# Mutations in a nanobody directed at an NAD-dependent epimerase/dehydratase family protein

The target was an NAD-dependent epimerase/dehydratase family protein from Campylobacterales.

Target sequence: MKYNNINFNKKTILITGGAGFIGSNLAFYFQKNFPESKVVVLDCFRSGETFSNGNLKSFGHFKNLLGFNGIIISGDINDKKLLKSLENNYKFDYIFHQAAISDTTAIEQDIMIKTNVNAYEDLLKIAIKHRANMIYASSAATYGDSDRFEVGFEKPNNVYGFSKVMMDNITYEYLKKDLPISIVGLKYFNVYGPKEFFKNKTASMVVQFGHQILKGLTPKLFEGSDKILRDFIYIEDIIQANIKACKPKKSGVYNVGTG

Starting nanobody, numbered sequentially: QVQLQESGGGLVQAGGSLRLSCAASGSSVSTGYVTWYRQAPGKQREWVATMTPNGTLFYASSVEGRFTLSRDNAKNTVYLQMNSLKPEDTAVYYCNLFGGRSTYWGQGTQVTVSS

This is the structural model for those sequences.
Amino acid sequence: MKYNNINFNKKTILITGGAGFIGSNLAFYFQKNFPESKVVVLDCFRSGETFSNGNLKSFGHFKNLLGFNGIIISGDINDKKLLKSLENNYKFDYIFHQAAISDTTAIEQDIMIKTNVNAYEDLLKIAIKHRANMIYASSAATYGDSDRFEVGFEKPNNVYGFSKVMMDNITYEYLKKDLPISIVGLKYFNVYGPKEFFKNKTASMVVQFGHQILKGLTPKLFEGSDKILRDFIYIEDIIQANIKACKPKKSGVYNVGTG
Amino acid sequence: QVQLQESGGGLVQAGGSLRLSCAASGSSVSTGYVTWYRQAPGKQREWVATMTPNGTLFYASSVEGRFTLSRDNAKNTVYLQMNSLKPEDTAVYYCNLFGGRSTYWGQGTQVTVSS
């Protein structure tokens, strides 16, 4: 299933956070539909390291990439030597920046800002140098306490949401310049579906239902199974939005997943 | 035109205190995000603290408990109260205001903490 008229064959594509939920679905989209594309996945993969709240610092998992036959790089987007190596060894045509600390309960604010904000600007500089269109993950968490879920009415109430507001602001500052690339930020709402595997053993009922629906088991067996089908359509809508953002009418920040 | 003026920097002994001020003209400090950054020689610029438009406060863990943001709307000024200063706090401190897709910077004020 192809979501636009771009031929991605013989294009080089970077997916940061490519062992995560959205990133792995993007990686397999390109593998399935454009087998001659060069897909590079960058993910730090989960380790035993935790925040002070006990939650893991990374949720990337190798099982989300089982059957992926592109390039897999294990690394941290904060590693300046790694980013320089990527810049020198590849010429990217598209960058999908999905890597982030997404734990809204984490209190380590310095690491949150460094990872979500500073690394984004470093990747954006690579995108400009390579003439690679940038598509990055913003968040509905930017809206926070707002009663208006409209771009421009953000009221973040946690450091994660604030970090995404900072990313959006960096984008707006860059867009004041005449750039050789497009930049699109996508504000995601509740996103789940395939490749949520191993988020934890107590994975949300929505994720577990999603896995059962993919195997043909769930829609007839549980109350609310039509809601789970809508949620799978939602991840496909997120992938579609990312692919369409490769050739946008206008650079900017956009909502995804509220209609 | 929006302008930001930092003041209150200087030389202080370890354990001492300073209060930095960021006075705005041409825009209200209450309509945007007021952020303090700092940059020591040879290091990356580092986020220190932010006050959001609705008054929510975020601090870097390296300064939390020692630094306090406050706002005086009548003077259109945001303050950074810096207590229990350490030599590691030595840097140029920059005020930043962003909102409405616009970002403004002050010129910076030097803070030097002697051991």
């Amino acid at each position: 299933m192809k979501y636009n008229n771009i031929n991605f064959n013989k294009k080089t594509i970077l997916i940061t956070g490519g062992a995560g939920f959205i990133g792995s679905n993007l990686a397999f989209y390109f593998q399935k539909n454009f087998p001659e594309s060069k897909v590079v996945v960058l993910d730090c993969f989960r380790s035993g390291e935790t925040f002070s709240n006990g939650n893991l610092k990374s949720f990337g998992h190798f099982k989300n990439l089982l059957g992926f036959n592109g390039i897999i790089i294990s690394g941290d987007i904060n590693d300046k030597k790694l980013l320089k190596s990527l810049e020198n060894n590849y010429k990217f045509d598209y960058i999908f920046h999905q890597a982030a600390i997404s734990d809204t309960t984490a209190i380590e604010q310095d690491i949150m800002i460094k990872t979500n904000v500073n690394a984004y600007e470093d990747l954006l500089k690579i995108a400009i140098k390579h003439r690679a269109n940038m598509i990055y993950a913003s968040s509905a968490a930017t809206y926070g306490d707002s009663d208006r879920f409209e771009v421009g009415f953000e009221k973040p109430n946690n450091v994660y949401g604030f970090s995404k507001v900072m990313m959006d602001n960096i984008t707006y500052e860059y867009l004041k310049k005449d750039l050789p690339i497009s930049i699109v930020g996508l504000k995601y709402f509740n996103v789940y579906g395939p490749k949520e595997f191993f988020k934890n053993k107590t994975a949300s009922m929505v994720v577990q239902f999603g896995h059962q629906i993919l195997k043909g088991l769930t829609p007839k067996l549980f109350e609310g199974s039509d809601k789970i089908l809508r949620d799978f359509i939602y991840i496909e809508d997120i992938i579609q939005a990312n692919i369409k953002a490769c050739k946008p009418k206008k650079s900017g920040v956009y909502n995804v997943g509220t209609g | 035109q929006v302008q930001l003026q930092e003041s209150g920097g200087g030389l202080v002994q370890a354990g001492g205190s300073l209060r930095l001020s960021c006075a705005a003209s041409g825009s209200s400090v209450s309509t945007g995000y007021v952020t303090w950054y700092r940059q020591a020689p040879g290091k990356q610029r580092e986020w220190v603290a932010t006050m959001t438009p609705n008054g929510t406060l975020f601090y870097a863990s390296s300064v939390e408990g020692r630094f306090t943001l406050s706002r005086d709307n009548a003077k259109n000024t945001v303050y950074l109260q810096m207590n229990s200063l350490k030599p590691e706090d030595t840097a140029v401190y920059y005020c930043n205001l962003f909102g409405g897709r616009s970002t403004y910077w002050g010129q910076g004020t030097q803070v030097t903490v002697s051991s």

All structures and outcomes described here were predicted by computation, and none was measured experimentally.

## Round 1: T50F+S102K

With T50F+S102K, the predicted association with the target deteriorated sharply relative to the starting design, which remained the baseline. Binder T50, in CDR2, had packed against target F162, while S102, in CDR3, had only grazed target N169, E173 and K176. The variant could not be placed reliably. A phenyl ring may have crowded F162, or the lysine may have been repelled by K176.

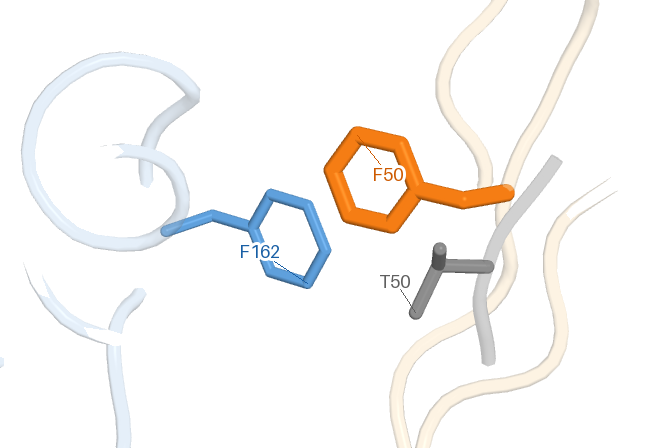
T50F beside target F162, with the old side chain in gray, the new one in orange and target residues in blue. Throughout, dashed lines are the polar contacts of just the one model drawn; the discussion ignores those that don't recur across predictions.

## Round 2: Y33R+S102T

With Y33R+S102T, the binder was predicted to grip the target far worse, and the pair was discarded. In CDR1, binder Y33 had rested on target P156, F162 and V165. No dependable complex emerged. A flexible, charged arginine would suit that nonpolar patch poorly, although a contribution from S102T at the edge of the interface could not be excluded.

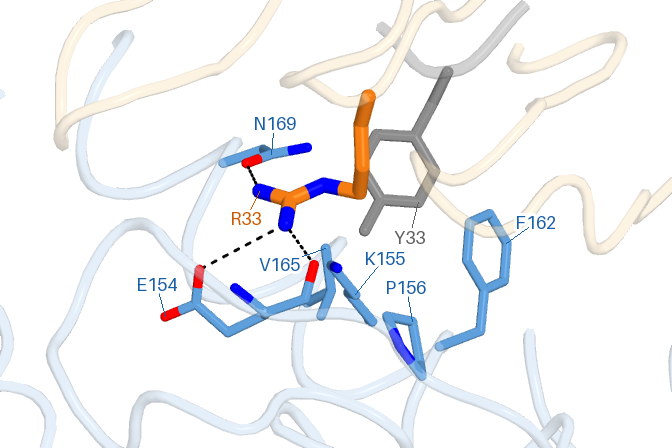
Y33R with target E154, K155, P156, F162, V165 and N169.

## Round 3: T50I+Y59F

With T50I+Y59F in place, modelled binding was much weaker than for the baseline, which was kept. Binder Y59, in CDR2, had hydrogen-bonded to target Q109 through its backbone, which phenylalanine could also do. The loss of a credible pose might therefore reflect the extra bulk of isoleucine against target F162, though neither mutation was tested alone.

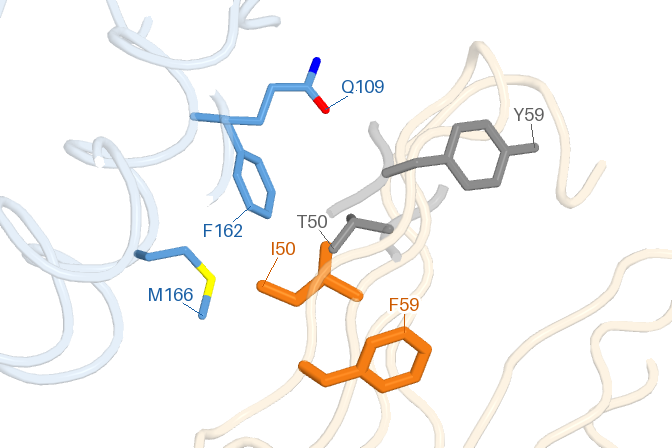
T50I+Y59F with target Q109, F162 and M166.

## Round 4: Y33F+N96Q

The calculation for Y33F+N96Q gave tighter binding, and this variant became the baseline. Binder F33 kept the packing on target P156 and V165 and now touched E154 instead of F162. In CDR3, N96 had made no lasting contact, whereas Q96, longer by one methylene, hydrogen-bonded to N169 on a target helix. Either change could have supplied the gain.

Elsewhere, binder R101 gained packing on target V151 and a hydrogen bond to Y172, and the backbone of binder T103 bonded to target K176. The backbone bond from binder S62 to target D110 was lost.

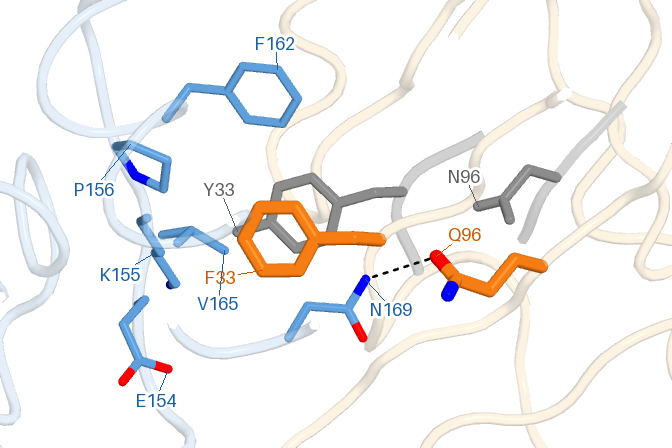
Y33F+N96Q with target E154, K155, P156, F162, V165 and N169.

## Round 5: N54L+F58Y

Engineered into the baseline, N54L+F58Y greatly loosened predicted binding and was not retained. In CDR2, binder N54 had lain against target K155, and F58 against target N158, V159 and F162. The variant had no well-defined pose. Leucine may have been ill suited to a polar loop, or the tyrosine hydroxyl may have been hard to accommodate in a largely nonpolar contact.

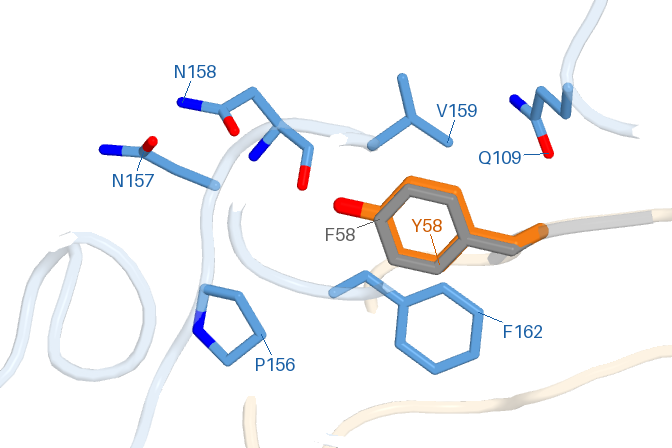
F58Y laid onto the earlier design's pose, with target Q109, P156, N157, N158, V159 and F162.

## Round 6: P53N+T103Q

With P53N+T103Q, the modelled association deteriorated severely, leaving the baseline unchanged. Binder P53, in CDR2, had only brushed target E154, and T103 had bonded to target K176 through its backbone. Neither contact explained why the variant could not be positioned with confidence. Removing proline may have relaxed CDR2, or glutamine may have been too long to fit beside the target helix.

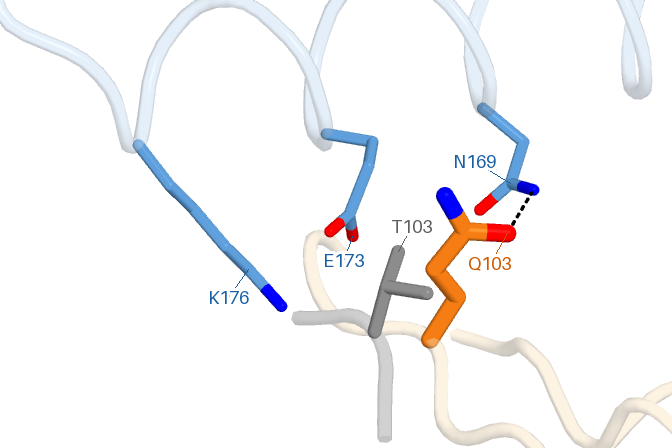
T103Q with target N169, E173 and K176.

## Round 7: P53R+R101F

With P53R+R101F, the binder was expected to grip the target less well, and both mutations were dropped. Binder R53 replaced a marginal contact with a salt bridge to target E154 and hydrogen bonds to the backbone of G152 and E154. In CDR3, F101 still packed on target V151 and Y172 but lost the arginine's hydrogen bond to Y172. That loss, or the cost of desolvating and ordering R53, may have outweighed the new polar contacts.

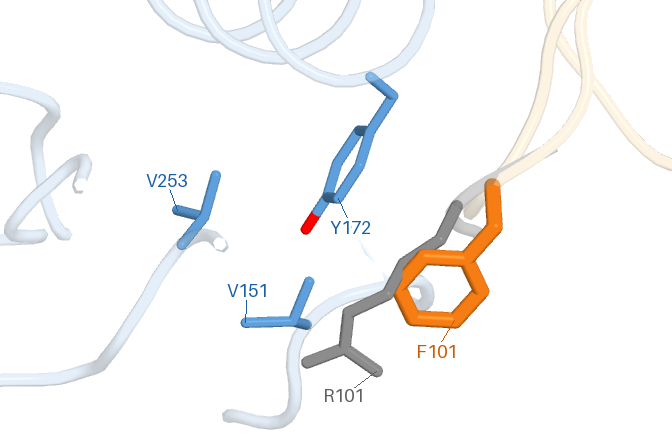
R101F with target V151, Y172 and V253.

## Round 8: G99R+T103S

With G99R+T103S in place, predicted binding was stronger than for the baseline, and both mutations were carried forward. Binder S103 preserved the backbone bond to target K176 and added side-chain hydrogen bonds to E173 and K176. Lacking threonine's methyl group, serine may have oriented its hydroxyl more freely between these charged residues. Binder position 99, in CDR3, had no persistent target contact before or after, although an effect on loop shape remained possible.

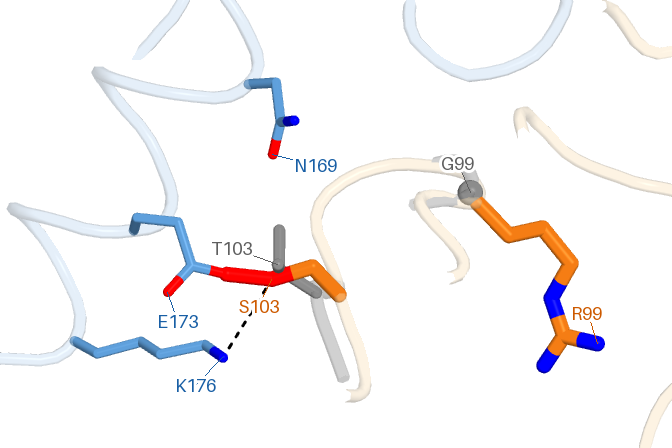
G99R+T103S with target N169, E173 and K176.

## Round 9: N54Q+L57P

Tighter binding was computed for N54Q+L57P, which became the baseline. Binder N54 had by then only skimmed target D145 and K155. Q54 packed on K155 and hydrogen-bonded to the backbone of K155 and P156, suggesting that the longer amide could reach this loop. Binder position 57 made no consistent contact as leucine or proline, but proline may have stiffened CDR2. Binder Q96 also gained a hydrogen bond to target E173.

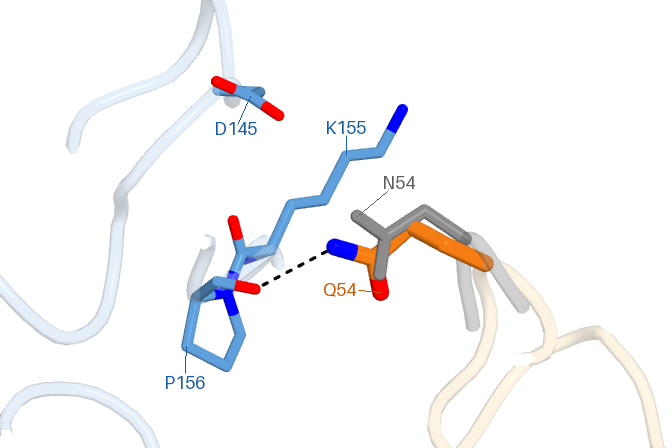
N54Q with target D145, K155 and P156.

## Round 10: Q96G

Introduced alone, Q96G drastically loosened modelled binding and was rejected. It removed the binder side chain that had hydrogen-bonded to target N169 and E173, and no trustworthy pose remained. Because the starting design had docked without a steady contact from N96, glycine may also have destabilized the base of CDR3.

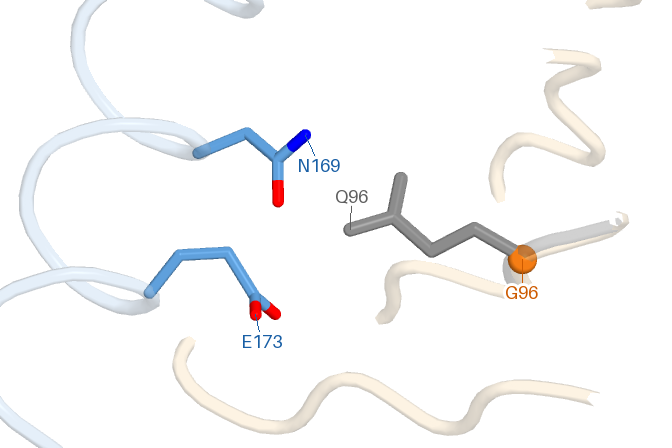
Q96G laid onto the earlier design's pose, with target N169 and E173.

## Round 11: F33Q+F58G

With F33Q+F58G, the predicted association deteriorated greatly, and the baseline stood. Binder F33 had covered target P156, F162 and V165, and binder F58 had covered target V159 and F162. The variant found no reliable placement, probably because both rings flanking F162 were removed and neither an amide nor glycine could replace their nonpolar surface.

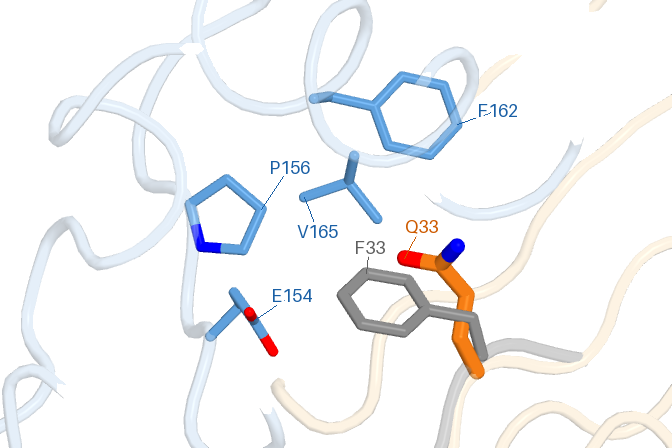
F33Q laid onto the earlier design's pose, with target E154, P156, F162 and V165.

## Round 12: F58L+R101S

With F58L+R101S, the binder's computed grip on the target was far worse, and the pair was set aside. No convincing complex was obtained. Leucine kept binder position 58 hydrophobic but lacked a flat ring to lay against target V159 and F162. Serine was probably too short to reproduce the packing of binder R101 on target V151 and Y172, or its hydrogen bond to Y172. The two effects could not be separated.

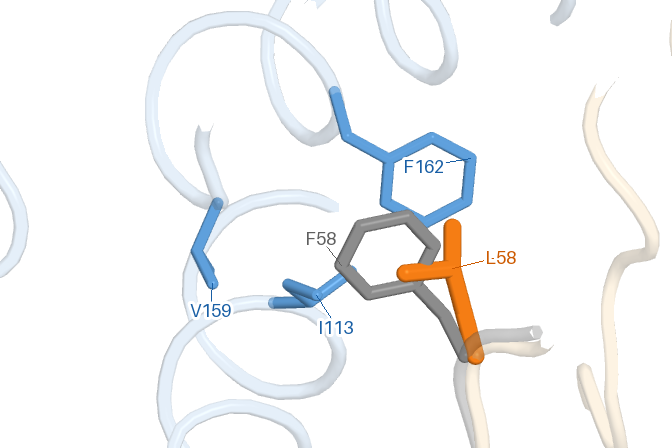
F58L laid onto the earlier design's pose, with target I113, V159 and F162.

## Round 13: Q96Y

With Q96Y in place, binding was predicted to be stronger than for the baseline, and the mutation was adopted. Binder Y96 hydrogen-bonded to target N169 and E173, as glutamine had, and also packed against both. The ring probably added buried surface while the hydroxyl preserved the polar interactions.

Other CDR3 contacts shifted. Binder R99 now packed on target G152 and bonded to its backbone. Binder R101 lost its contact with target V151 and its hydrogen bond to Y172, and approached the like-charged target K250. Binder S103 lost its backbone bond to target K176.

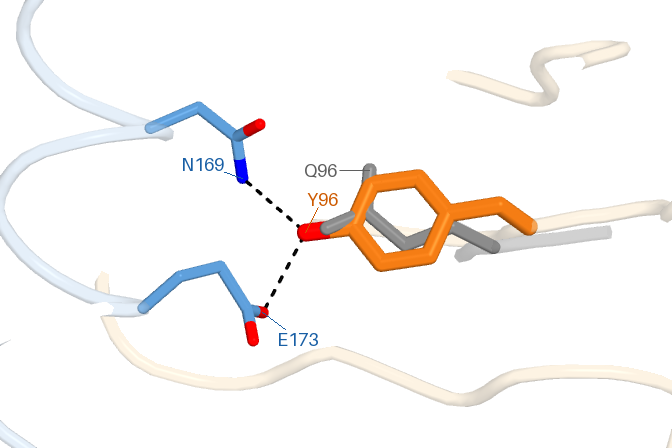
Q96Y with target N169 and E173.

## Round 14: R99H

The calculation for R99H gave weaker binding, so arginine was kept. Binder H99 retained the packing and backbone hydrogen bond at target G152 but no longer packed on F153, and binder F98 lost its contact with target V165. These losses apparently outweighed new contacts from binder R101, S103 and W105 to target V151, K176 and E173, respectively, and the relief of the like-charge approach to target K250. Arginine's greater reach may have suited this loop better.

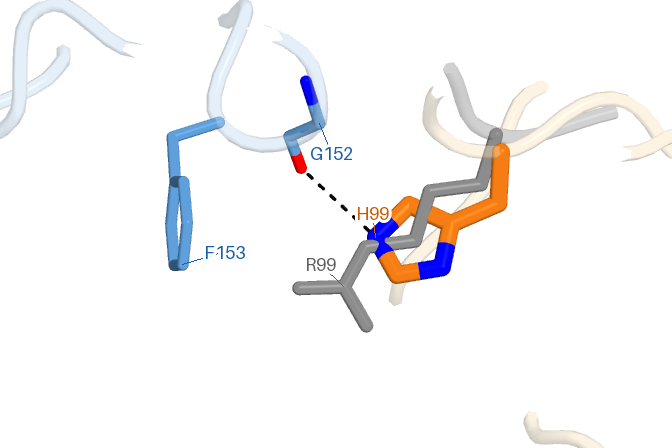
R99H with target G152 and F153.

## Round 15: Q54T+S103E

Engineered into the baseline, Q54T+S103E loosened predicted binding by a wide margin and was discarded. The variant could not be docked with any certainty. Threonine was probably too short for the bonds that binder Q54 had made to the backbone of target K155 and P156. Binder S103 had bonded to target E173 and K176, and glutamate there risked repulsion from E173. Either mutation could have been responsible.

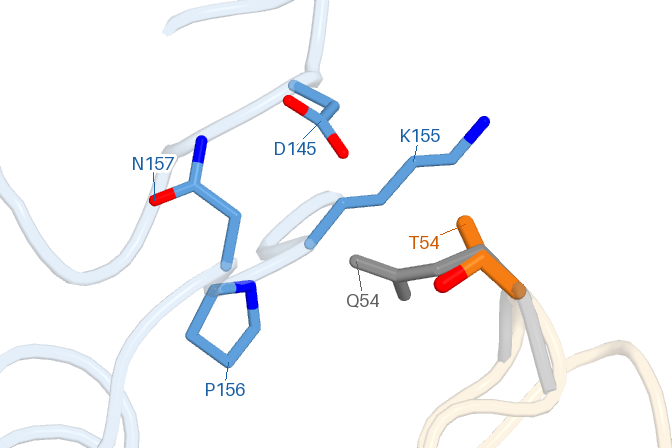
Q54T laid onto the earlier design's pose, with target D145, K155, P156 and N157.

## Final design

The best design was that of round 13, carrying Y33F+N54Q+L57P+N96Y+G99R+T103S relative to the start. Its predicted binding was far stronger than that of the starting nanobody, and its interface was modelled with confidence.

Final sequence: QVQLQESGGGLVQAGGSLRLSCAASGSSVSTGFVTWYRQAPGKQREWVATMTPQGTPFYASSVEGRFTLSRDNAKNTVYLQMNSLKPEDTAVYYCYLFRGRSSYWGQGTQVTVSS

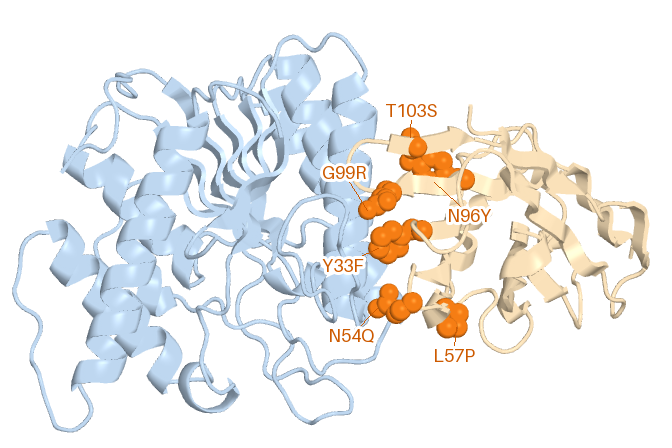
The whole final complex, with the target in pale blue, the binder in pale orange and side chains that differ from the start as orange spheres.

## What the target wants from a binder

The predictions favored nonpolar packing around target F162 and its neighbors P156, V159, V165 and M166. Binder F33, W47, F58 and F98 supplied aromatic rings, with the small T50 against F162. Beside this patch, the backbone of binder Y59 and the side chain of S61 hydrogen-bonded to target Q109 and D110, respectively.

Along target N169, E173 and K176, the models favored neutral hydrogen-bonding groups: a tyrosine that also packed at binder position 96, and a small serine at 103. The target loop from G152 to P156 suited long polar side chains able to reach its backbone, namely binder Q54 and R99, while binder R101 packed on target Y172. Only the preferences at 96 and 99 were isolated by single mutations.

The predictions argued against glycine at binder position 96 and histidine at 99. Paired mutations suggested, less firmly, avoiding larger residues at 50, arginine or glutamine at 33, replacement of F58 or R101, leucine or threonine at 54, and glutamine or glutamate at 103.